The starting design is a 92-residue minibinder set against the C-terminal domain of a 2-oxoglutarate dehydrogenase E1 component from Flavobacteriales. Structures and binding effects alike come from calculation, with nothing measured in the laboratory.

Target: MVHSSVDDFVKGEFNLLIDDNSVSVEDVKSVVFVSGKFYYDILEERERQGRNDVAIVRLEQLFPLPKEHIKSIIKKYKNADDIVWAQEEPINMGAYAHLLINLKESRNFRVAARRFYSATAAGSSARYLKRHKEVIDFIFDKNKNNQIPE

Starting binder: GEVFTFSERLTKDEAIAMYREAYGLDGDVEVPIETLQEFVVGLILEEIYREFNHGGNFNFSDYDIDIEIERNDGEDDKSVTVTMTLKRKDDQ

Predicted complex (target, then binder):
Amino acid sequence: MVHSSVDDFVKGEFNLLIDDNSVSVEDVKSVVFVSGKFYYDILEERERQGRNDVAIVRLEQLFPLPKEHIKSIIKKYKNADDIVWAQEEPINMGAYAHLLINLKESRNFRVAARRFYSATAAGSSARYLKRHKEVIDFIFDKNKNNQIPE
Amino acid sequence: GEVFTFSERLTKDEAIAMYREAYGLDGDVEVPIETLQEFVVGLILEEIYREFNHGGNFNFSDYDIDIEIERNDGEDDKSVTVTMTLKRKDDQ
């Protein structure tokens, strides 16, 4: 028996992305795409802030990238003008590069990732936690750093 | 408007060395051409953050981004060059 590449893609895409069921679509102003355990940290912060205007959409697998599903999610949340890619890895080591290459729409995403490339993970726990919180804060406040004039 | 251009090139061997250094590993690393492209984009992203992220105020969504990729997928000299161009939105 031989599966076609289209059939395999459709089956994989169905399993690759979990939409948010806890918010009203019309109320959502920001959509956050995230993979891995970082999802739970972001979910916890939304609950702490009492936010109902942020949809958190979980990607379960990045290869193949579920491009059509991602685009349909963006289209669904038509009141959201803020589309975020969130990753726990530094900007140069996570999936953002994969998205930029393979999904042109991601070039308009706001990216929430640590600011600097790290060659190893051997840092202090306090510094890691501080940077981790900074990324999460930026997810929920797109204007967090717009107060610094250029 | 002002346009910022970043360009980087890696060979397969250079990417393997960077991967081992970045993850602190000595294991064998398979580097398909698509993975090499991602490593090169990652280098450019680091350069962009170093250049623009003084105080944490940089947002990629403020820029129109264009990416050009040039690949040499030769058996003995696999390499990728990526050029990324950033133009600030609303810049005339």
């Amino acid at each position: 028996m031989v599966h076609s590449s289209v059939d395999d893609f459709v089956k994989g895409e169905f399993n690759l992305l979990i939409d948010d069921n806890s918010v009203s679509v019309e109320d959502v102003k920001s959509v956050v795409f995230v993979s891995g355990k970082f999802y739970y940290d972001i979910l916890e912060e939304r609950e702490r802030q009492g936010r109902n205007d942020v949809a958190i959409v979980r990607l379960e697998q990045l290869f193949p990238l579920p491009k059509e599903h991602i685009k349909s999610i963006i289209k669904k949340y038509k009141n959201a003008d803020d589309i975020v890619w969130a990753q726990e890895e530094p900007i140069n080591m996570g999936a953002y590069a994969h998205l930029l290459i393979n999904l042109k729409e991601s070039r308009n995403f706001r990216v929430a990732a640590r600011r600097f490339y790290s060659a190893t993970a051997a840092g202090s726990s306090a510094r890691y936690l501080k940077r981790h919180k900074e990324v999460i804060d930026f997810i929920f406040d797109k204007n967090k750093n717009n107060q610094i004039p250029e | 408007g002002e346009v910022f251009t970043f360009s980087e090139r890696l060979t397969k061997d250079e990417a393997i060395a960077m991967y081992r250094e970045a993850y602190g590993l000595d294991g064998d690393v398979e580097v398909p051409i698509e993975t090499l492209q991602e490593f090169v984009v990652g280098l450019i992203l680091e350069e962009i953050y170093r250049e623009f992220n003084h105080g944490g105020n940089f947002n990629f969504s403020d820029y129109d981004i264009d990416i050009e990729i040039e690949r040499n997928d030769g058996e003995d000299d696999k390499s990728v060059t990526v050029t990324m161009t950033l133009k600030r939105k609303d810049d005339q």

The binder's second helix lays Val41 and Leu45 on a hydrophobic patch formed by the target's Ile91, Tyr96, Ala97, Leu100 and Ile101. The following loop and second strand line the patch with Phe60, Ile67 and Ile69. Each round alters the baseline, the best binder so far.

Round one changes glycine 56 to proline, in a loop where glycine grazes the target's Asn145. Predicted affinity increases, and this becomes the baseline. Proline only brushes the target's Gln147, but the binder's Asn57 gains a hydrogen bond to the backbone of target Lys144. The rigid ring may steady the loop.

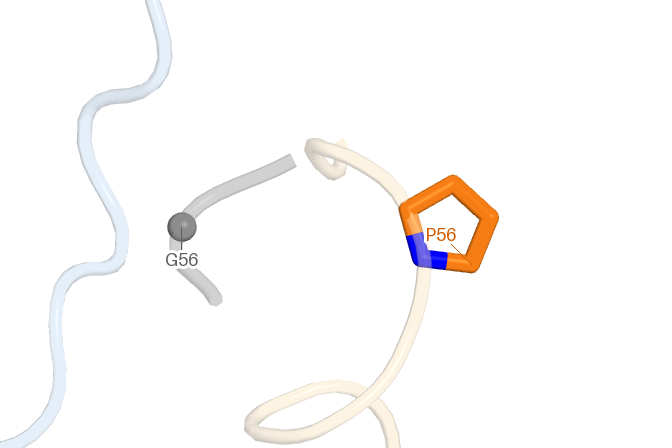
Glycine 56 to proline, with the old side chain gray and the new orange; target residues, blue in close-ups, are too distant to appear. Throughout, dashed lines are the polar contacts of just the one model drawn; a bond that most other predictions lack is treated as absent in the text.

Round two converts glutamate 38 to serine. The glutamate hydrogen-bonds to the target's His98 and packs against it and Ile101. The substitution is predicted to weaken binding greatly. Serine, apparently too short to replace those contacts, just reaches target Ala97, and the binder's Leu45 and Asn57 lose contacts too.

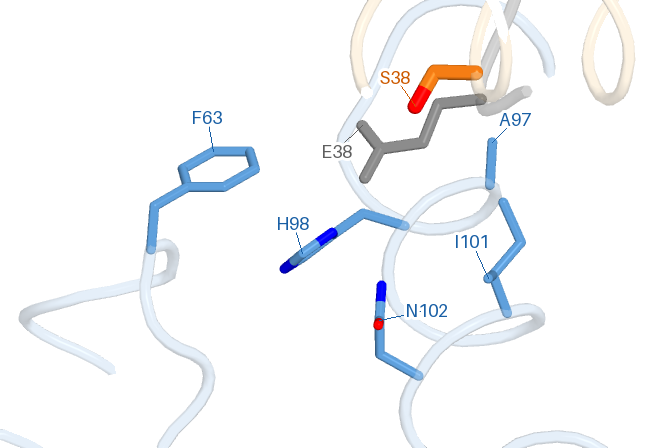
Glutamate 38 to serine, near target Ala97, His98 and Ile101.

Round three changes phenylalanine 58 to tyrosine, where the loop lightly touches the target's Asn146 and Gln147. The calculation disfavors it. Tyrosine finds no lasting contact, and the binder's Leu45 leaves target Ile91 and Ala97, so the added hydroxyl may disturb how the helix sits.

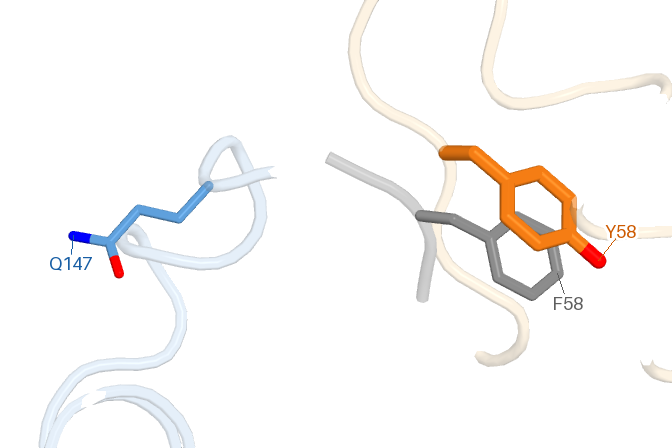
Phenylalanine 58 to tyrosine, beside target Gln147.

Round four combines isoleucine 65 to valine, isoleucine 67 to phenylalanine and lysine 89 to tyrosine. Both isoleucines rest on the target's Arg107, Ile67 also meets Leu100, and the lysine hydrogen-bonds to target Asn108. The predicted effect is negative. The binder shifts: Val65 scarcely reaches Arg107, Phe67 lies on Leu100 and Ile101, and Tyr89 has no stable partner. Any of these could be responsible.

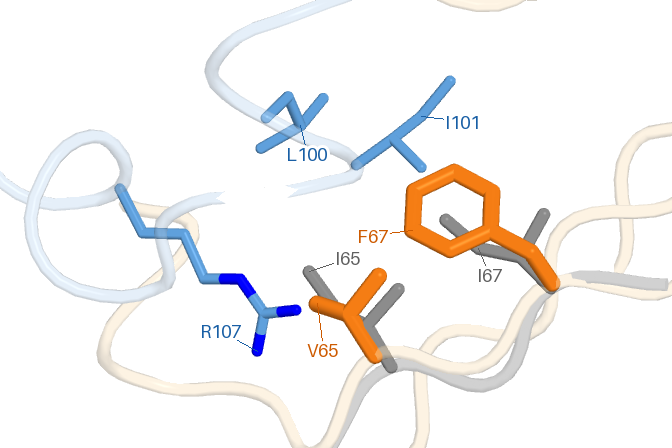
Isoleucine 65 to valine and isoleucine 67 to phenylalanine, with target Leu100, Ile101 and Arg107.

Round five changes tyrosine 23 to leucine and asparagine 53 to leucine. The tyrosine packs on the target's Met93 and hydrogen-bonds to its backbone, while the asparagine bonds to target Arg115. The pair is expected to reduce affinity. Leu23 loses touch with the target, and Leu53 merely leans on Arg115. Leucine's side chain cannot hydrogen-bond, which may contribute, though neither substitution is tested alone.

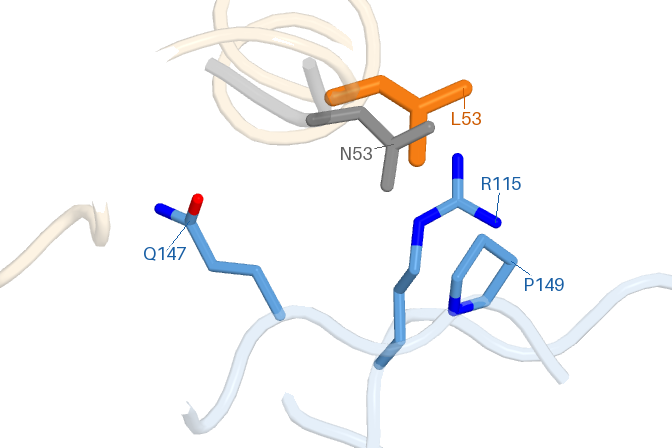
Asparagine 53 to leucine, with target Arg115, Gln147 and Pro149.

Round six pairs leucine 45 to tyrosine with glutamate 46 to arginine. The leucine nestles among the target's Ile91, Tyr96, Ala97 and Leu100; the glutamate hydrogen-bonds to target Asn92 and touches Phe116. Predicted affinity decreases sharply, and the binder cannot be placed reliably. Tyrosine might crowd the patch, or arginine might be repelled by the target's nearby Arg115.

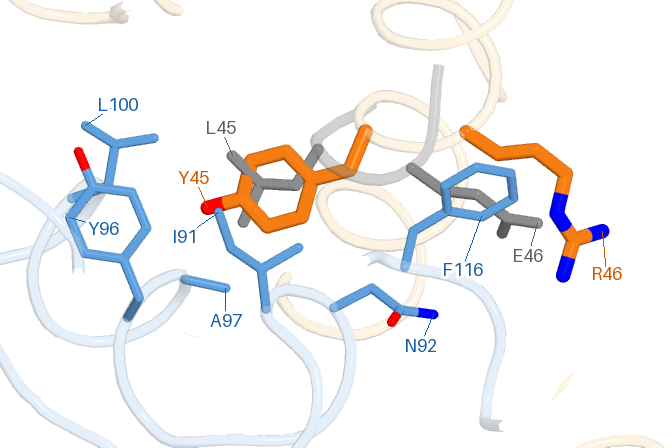
Leucine 45 to tyrosine and glutamate 46 to arginine, with target Ile91, Asn92, Tyr96 and Leu100.

Round seven revisits those sites with leucine 45 to valine and glutamate 46 to histidine, adding asparagine 57 to glutamine. The asparagine bonds to the target's Lys144 backbone and rests on Asn145. The calculation disfavors the set. Val45 keeps only target Ile91, His46 still touches Asn92 and Phe116, and Gln57 stays on Asn145, but the hydrogen bonds at 46 and 57 vanish. An underfilled patch is one plausible cause.

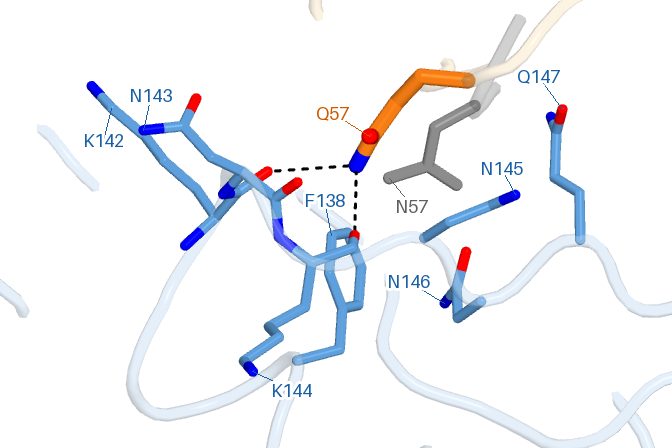
Asparagine 57 to glutamine, near target Lys144, Asn145 and Gln147.

Round eight brings tyrosine 23 to arginine, glutamate 38 to lysine and phenylalanine 60 to leucine. The old residues hold, respectively, the target's Met93, its His98 and Ile101, and its Ile91, Tyr96 and Val111. The combination is predicted to weaken binding. Arg23 and Lys38 only skim the surface, and Leu60 retains just Tyr96. Contact thins at every site, so the cost may be shared.

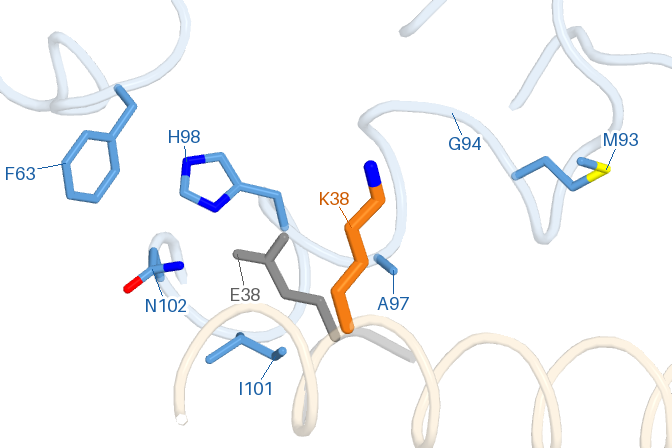
Glutamate 38 to lysine, near target Ala97, His98 and Ile101.

Round nine changes serine 61 to methionine, at a loop position resting on the target's Arg110. Predicted affinity decreases. Methionine finds no additional partner, while the binder's Leu45 loses target Ala97 and Leu100 and its Asn57 loses the backbone bond. The longer side chain may nudge the binder out of position.

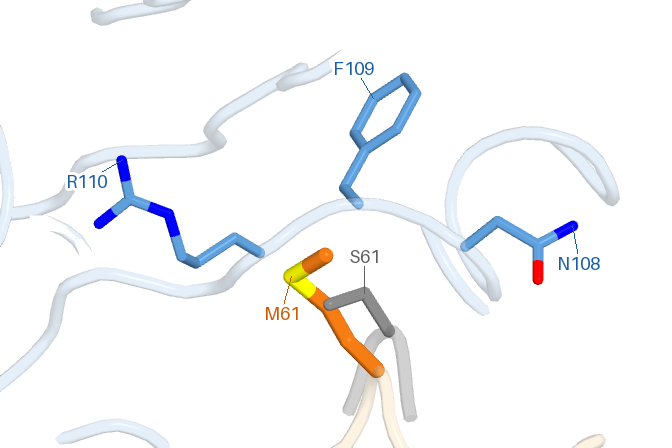
Serine 61 to methionine, with target Asn108, Phe109 and Arg110.

Round ten converts glutamine 37 to methionine, where the second helix lies against the target's Ile101. Predicted affinity is essentially unchanged, and the baseline stays. Methionine makes the same contact, suggesting that extra hydrophobicity buys little here.

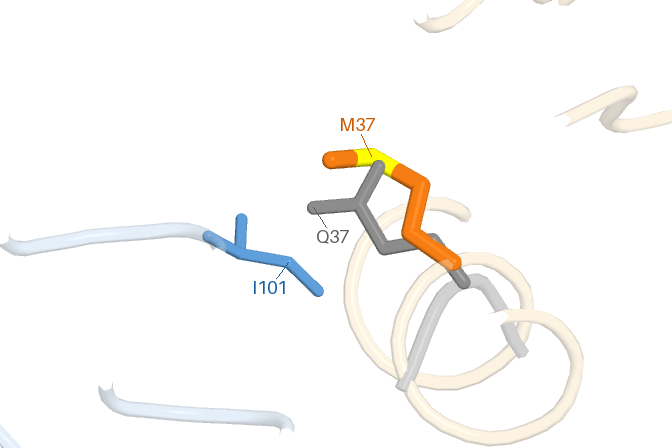
Glutamine 37 to methionine, beside target Ile101.

Round eleven joins asparagine 59 to glutamine with serine 61 to asparagine. The old residues touch the target's Phe138 and Arg110, respectively. The pair is expected to enhance affinity and becomes the baseline. Gln59 hydrogen-bonds to the backbone of target Lys142, and Asn61 spreads across target Asn108, Phe109 and Arg110. Slightly longer polar side chains seem to suit this edge, though neither can be credited alone.

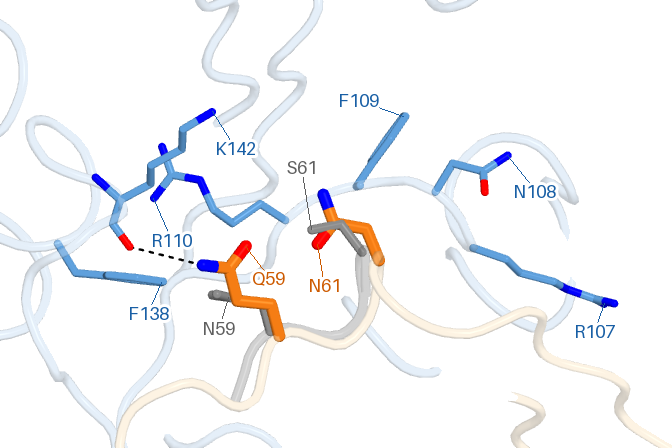
Asparagine 59 to glutamine and serine 61 to asparagine, with target Asn108, Arg110, Phe138 and Lys142.

Round twelve changes glutamate 38 to glutamine, removing the charge from the residue that bonds to the target's His98 and packs on Ile101. The predicted effect is negative. Glutamine keeps the hydrogen bond but loses Ile101. That lost packing may matter, or a carboxylate may be the better partner for histidine.

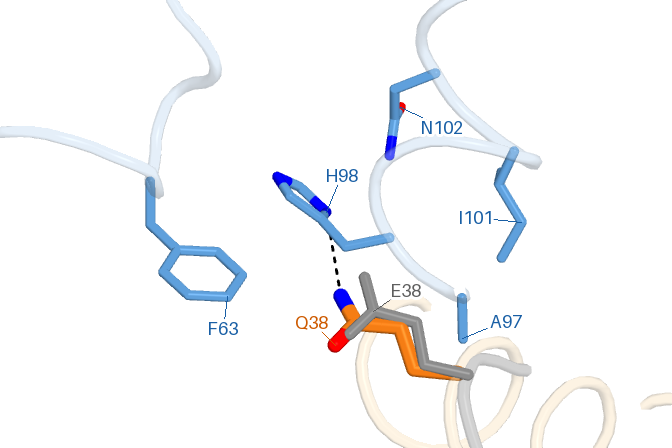
Glutamate 38 to glutamine, with target His98 and Ile101.

Round thirteen combines isoleucine 16 to threonine, glutamate 46 to valine and asparagine 53 to lysine. The isoleucine has no steady target contact. The glutamate touches the target's Asn92 and Phe116 and now forms a salt bridge with Arg115, to which the asparagine hydrogen-bonds. The calculation favors the set, and all three are carried forward. Val46 packs on Asn92, while Thr16 and Lys53 make no lasting contact. The contacts do not explain the gain, but the polar links to Arg115 appear dispensable.

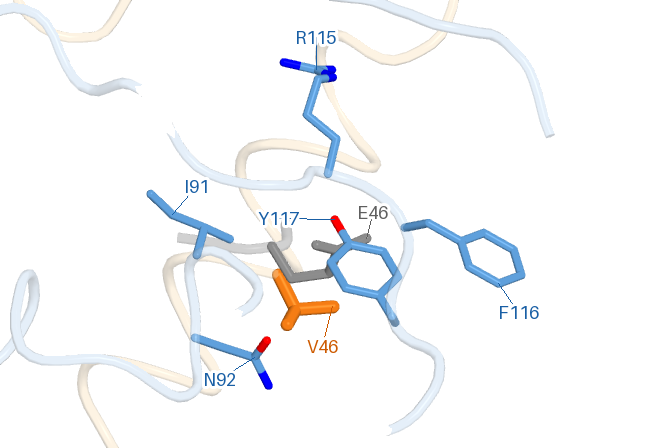
Glutamate 46 to valine, with target Asn92, Arg115 and Phe116.

Round fourteen tries alanine 22 to methionine, glutamine 37 to glutamate and glutamate 38 to serine. The alanine has no steady partner, the glutamine now only brushes target Ile101, and the glutamate holds His98 and Ile101. Predicted affinity hardly moves, so the baseline stands. Met22 reaches the target's Met93, Glu37 grazes Ile101, and Ser38 loses the His98 bond. Serine cost far more in round two; the new packing, the neighboring negative charge or the changed baseline may compensate.

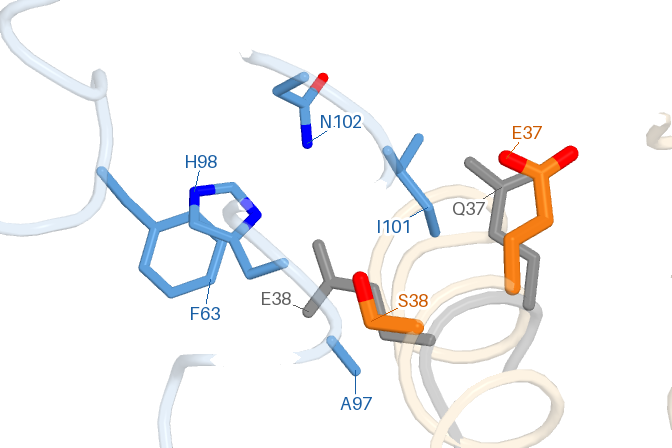
Glutamine 37 to glutamate and glutamate 38 to serine, near target His98 and Ile101.

Round fifteen changes isoleucine 67 to tyrosine, on the strand packing against the target's Leu100 and Arg107. It is expected to reduce affinity. Yet tyrosine keeps both contacts and hydrogen-bonds to the backbone of target Leu100 and Ile101, while the binder's Ile65 and Asp66 gain polar links to Arg107. These contacts leave the loss unexplained, though an aromatic ring here also accompanied the predicted decline in round four.

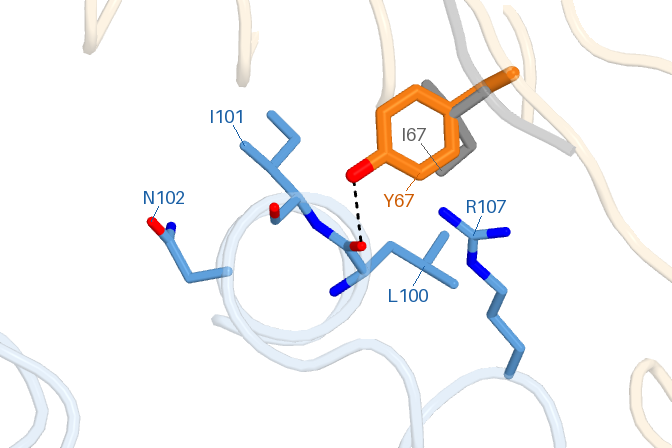
Isoleucine 67 to tyrosine, with target Leu100, Ile101 and Arg107.

The best design comes from round thirteen and carries Thr16, Val46, Lys53, Pro56, Gln59 and Asn61. Its interface is modelled with confidence, and it is predicted to bind far more strongly than the start.

Final binder: GEVFTFSERLTKDEATAMYREAYGLDGDVEVPIETLQEFVVGLILVEIYREFKHGPNFQFNDYDIDIEIERNDGEDDKSVTVTMTLKRKDDQ

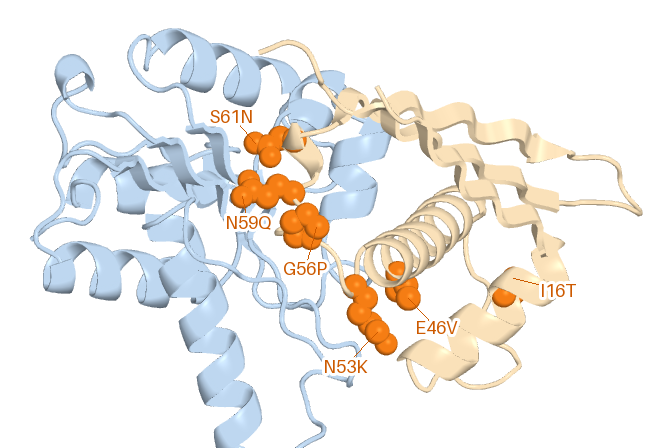
The final complex, target pale blue and binder pale orange, with substituted side chains as orange spheres.

Against this target, the predictions favor a binder that covers the hydrophobic patch with aliphatic side chains at Val41, Leu45, Ile67 and Ile69 and an aromatic ring at Phe60. Around it, they favor keeping Tyr23 on target Met93, Glu38 bonded to target His98 and Lys89 bonded to target Asn108, although the evidence for Tyr23, Leu45, Phe60 and Lys89 comes from combined substitutions, and Val41 and Ile69 are never varied. The binder's loop does best with proline at 56 and the polar pair Gln59 and Asn61, while position 46 can be small and nonpolar.

The calculations discourage resizing Leu45, placing an aromatic at 67, tyrosine at 58 or methionine at 61, and replacing Glu38 without compensating changes. Added hydrogen bonds alone do not guarantee higher predicted affinity.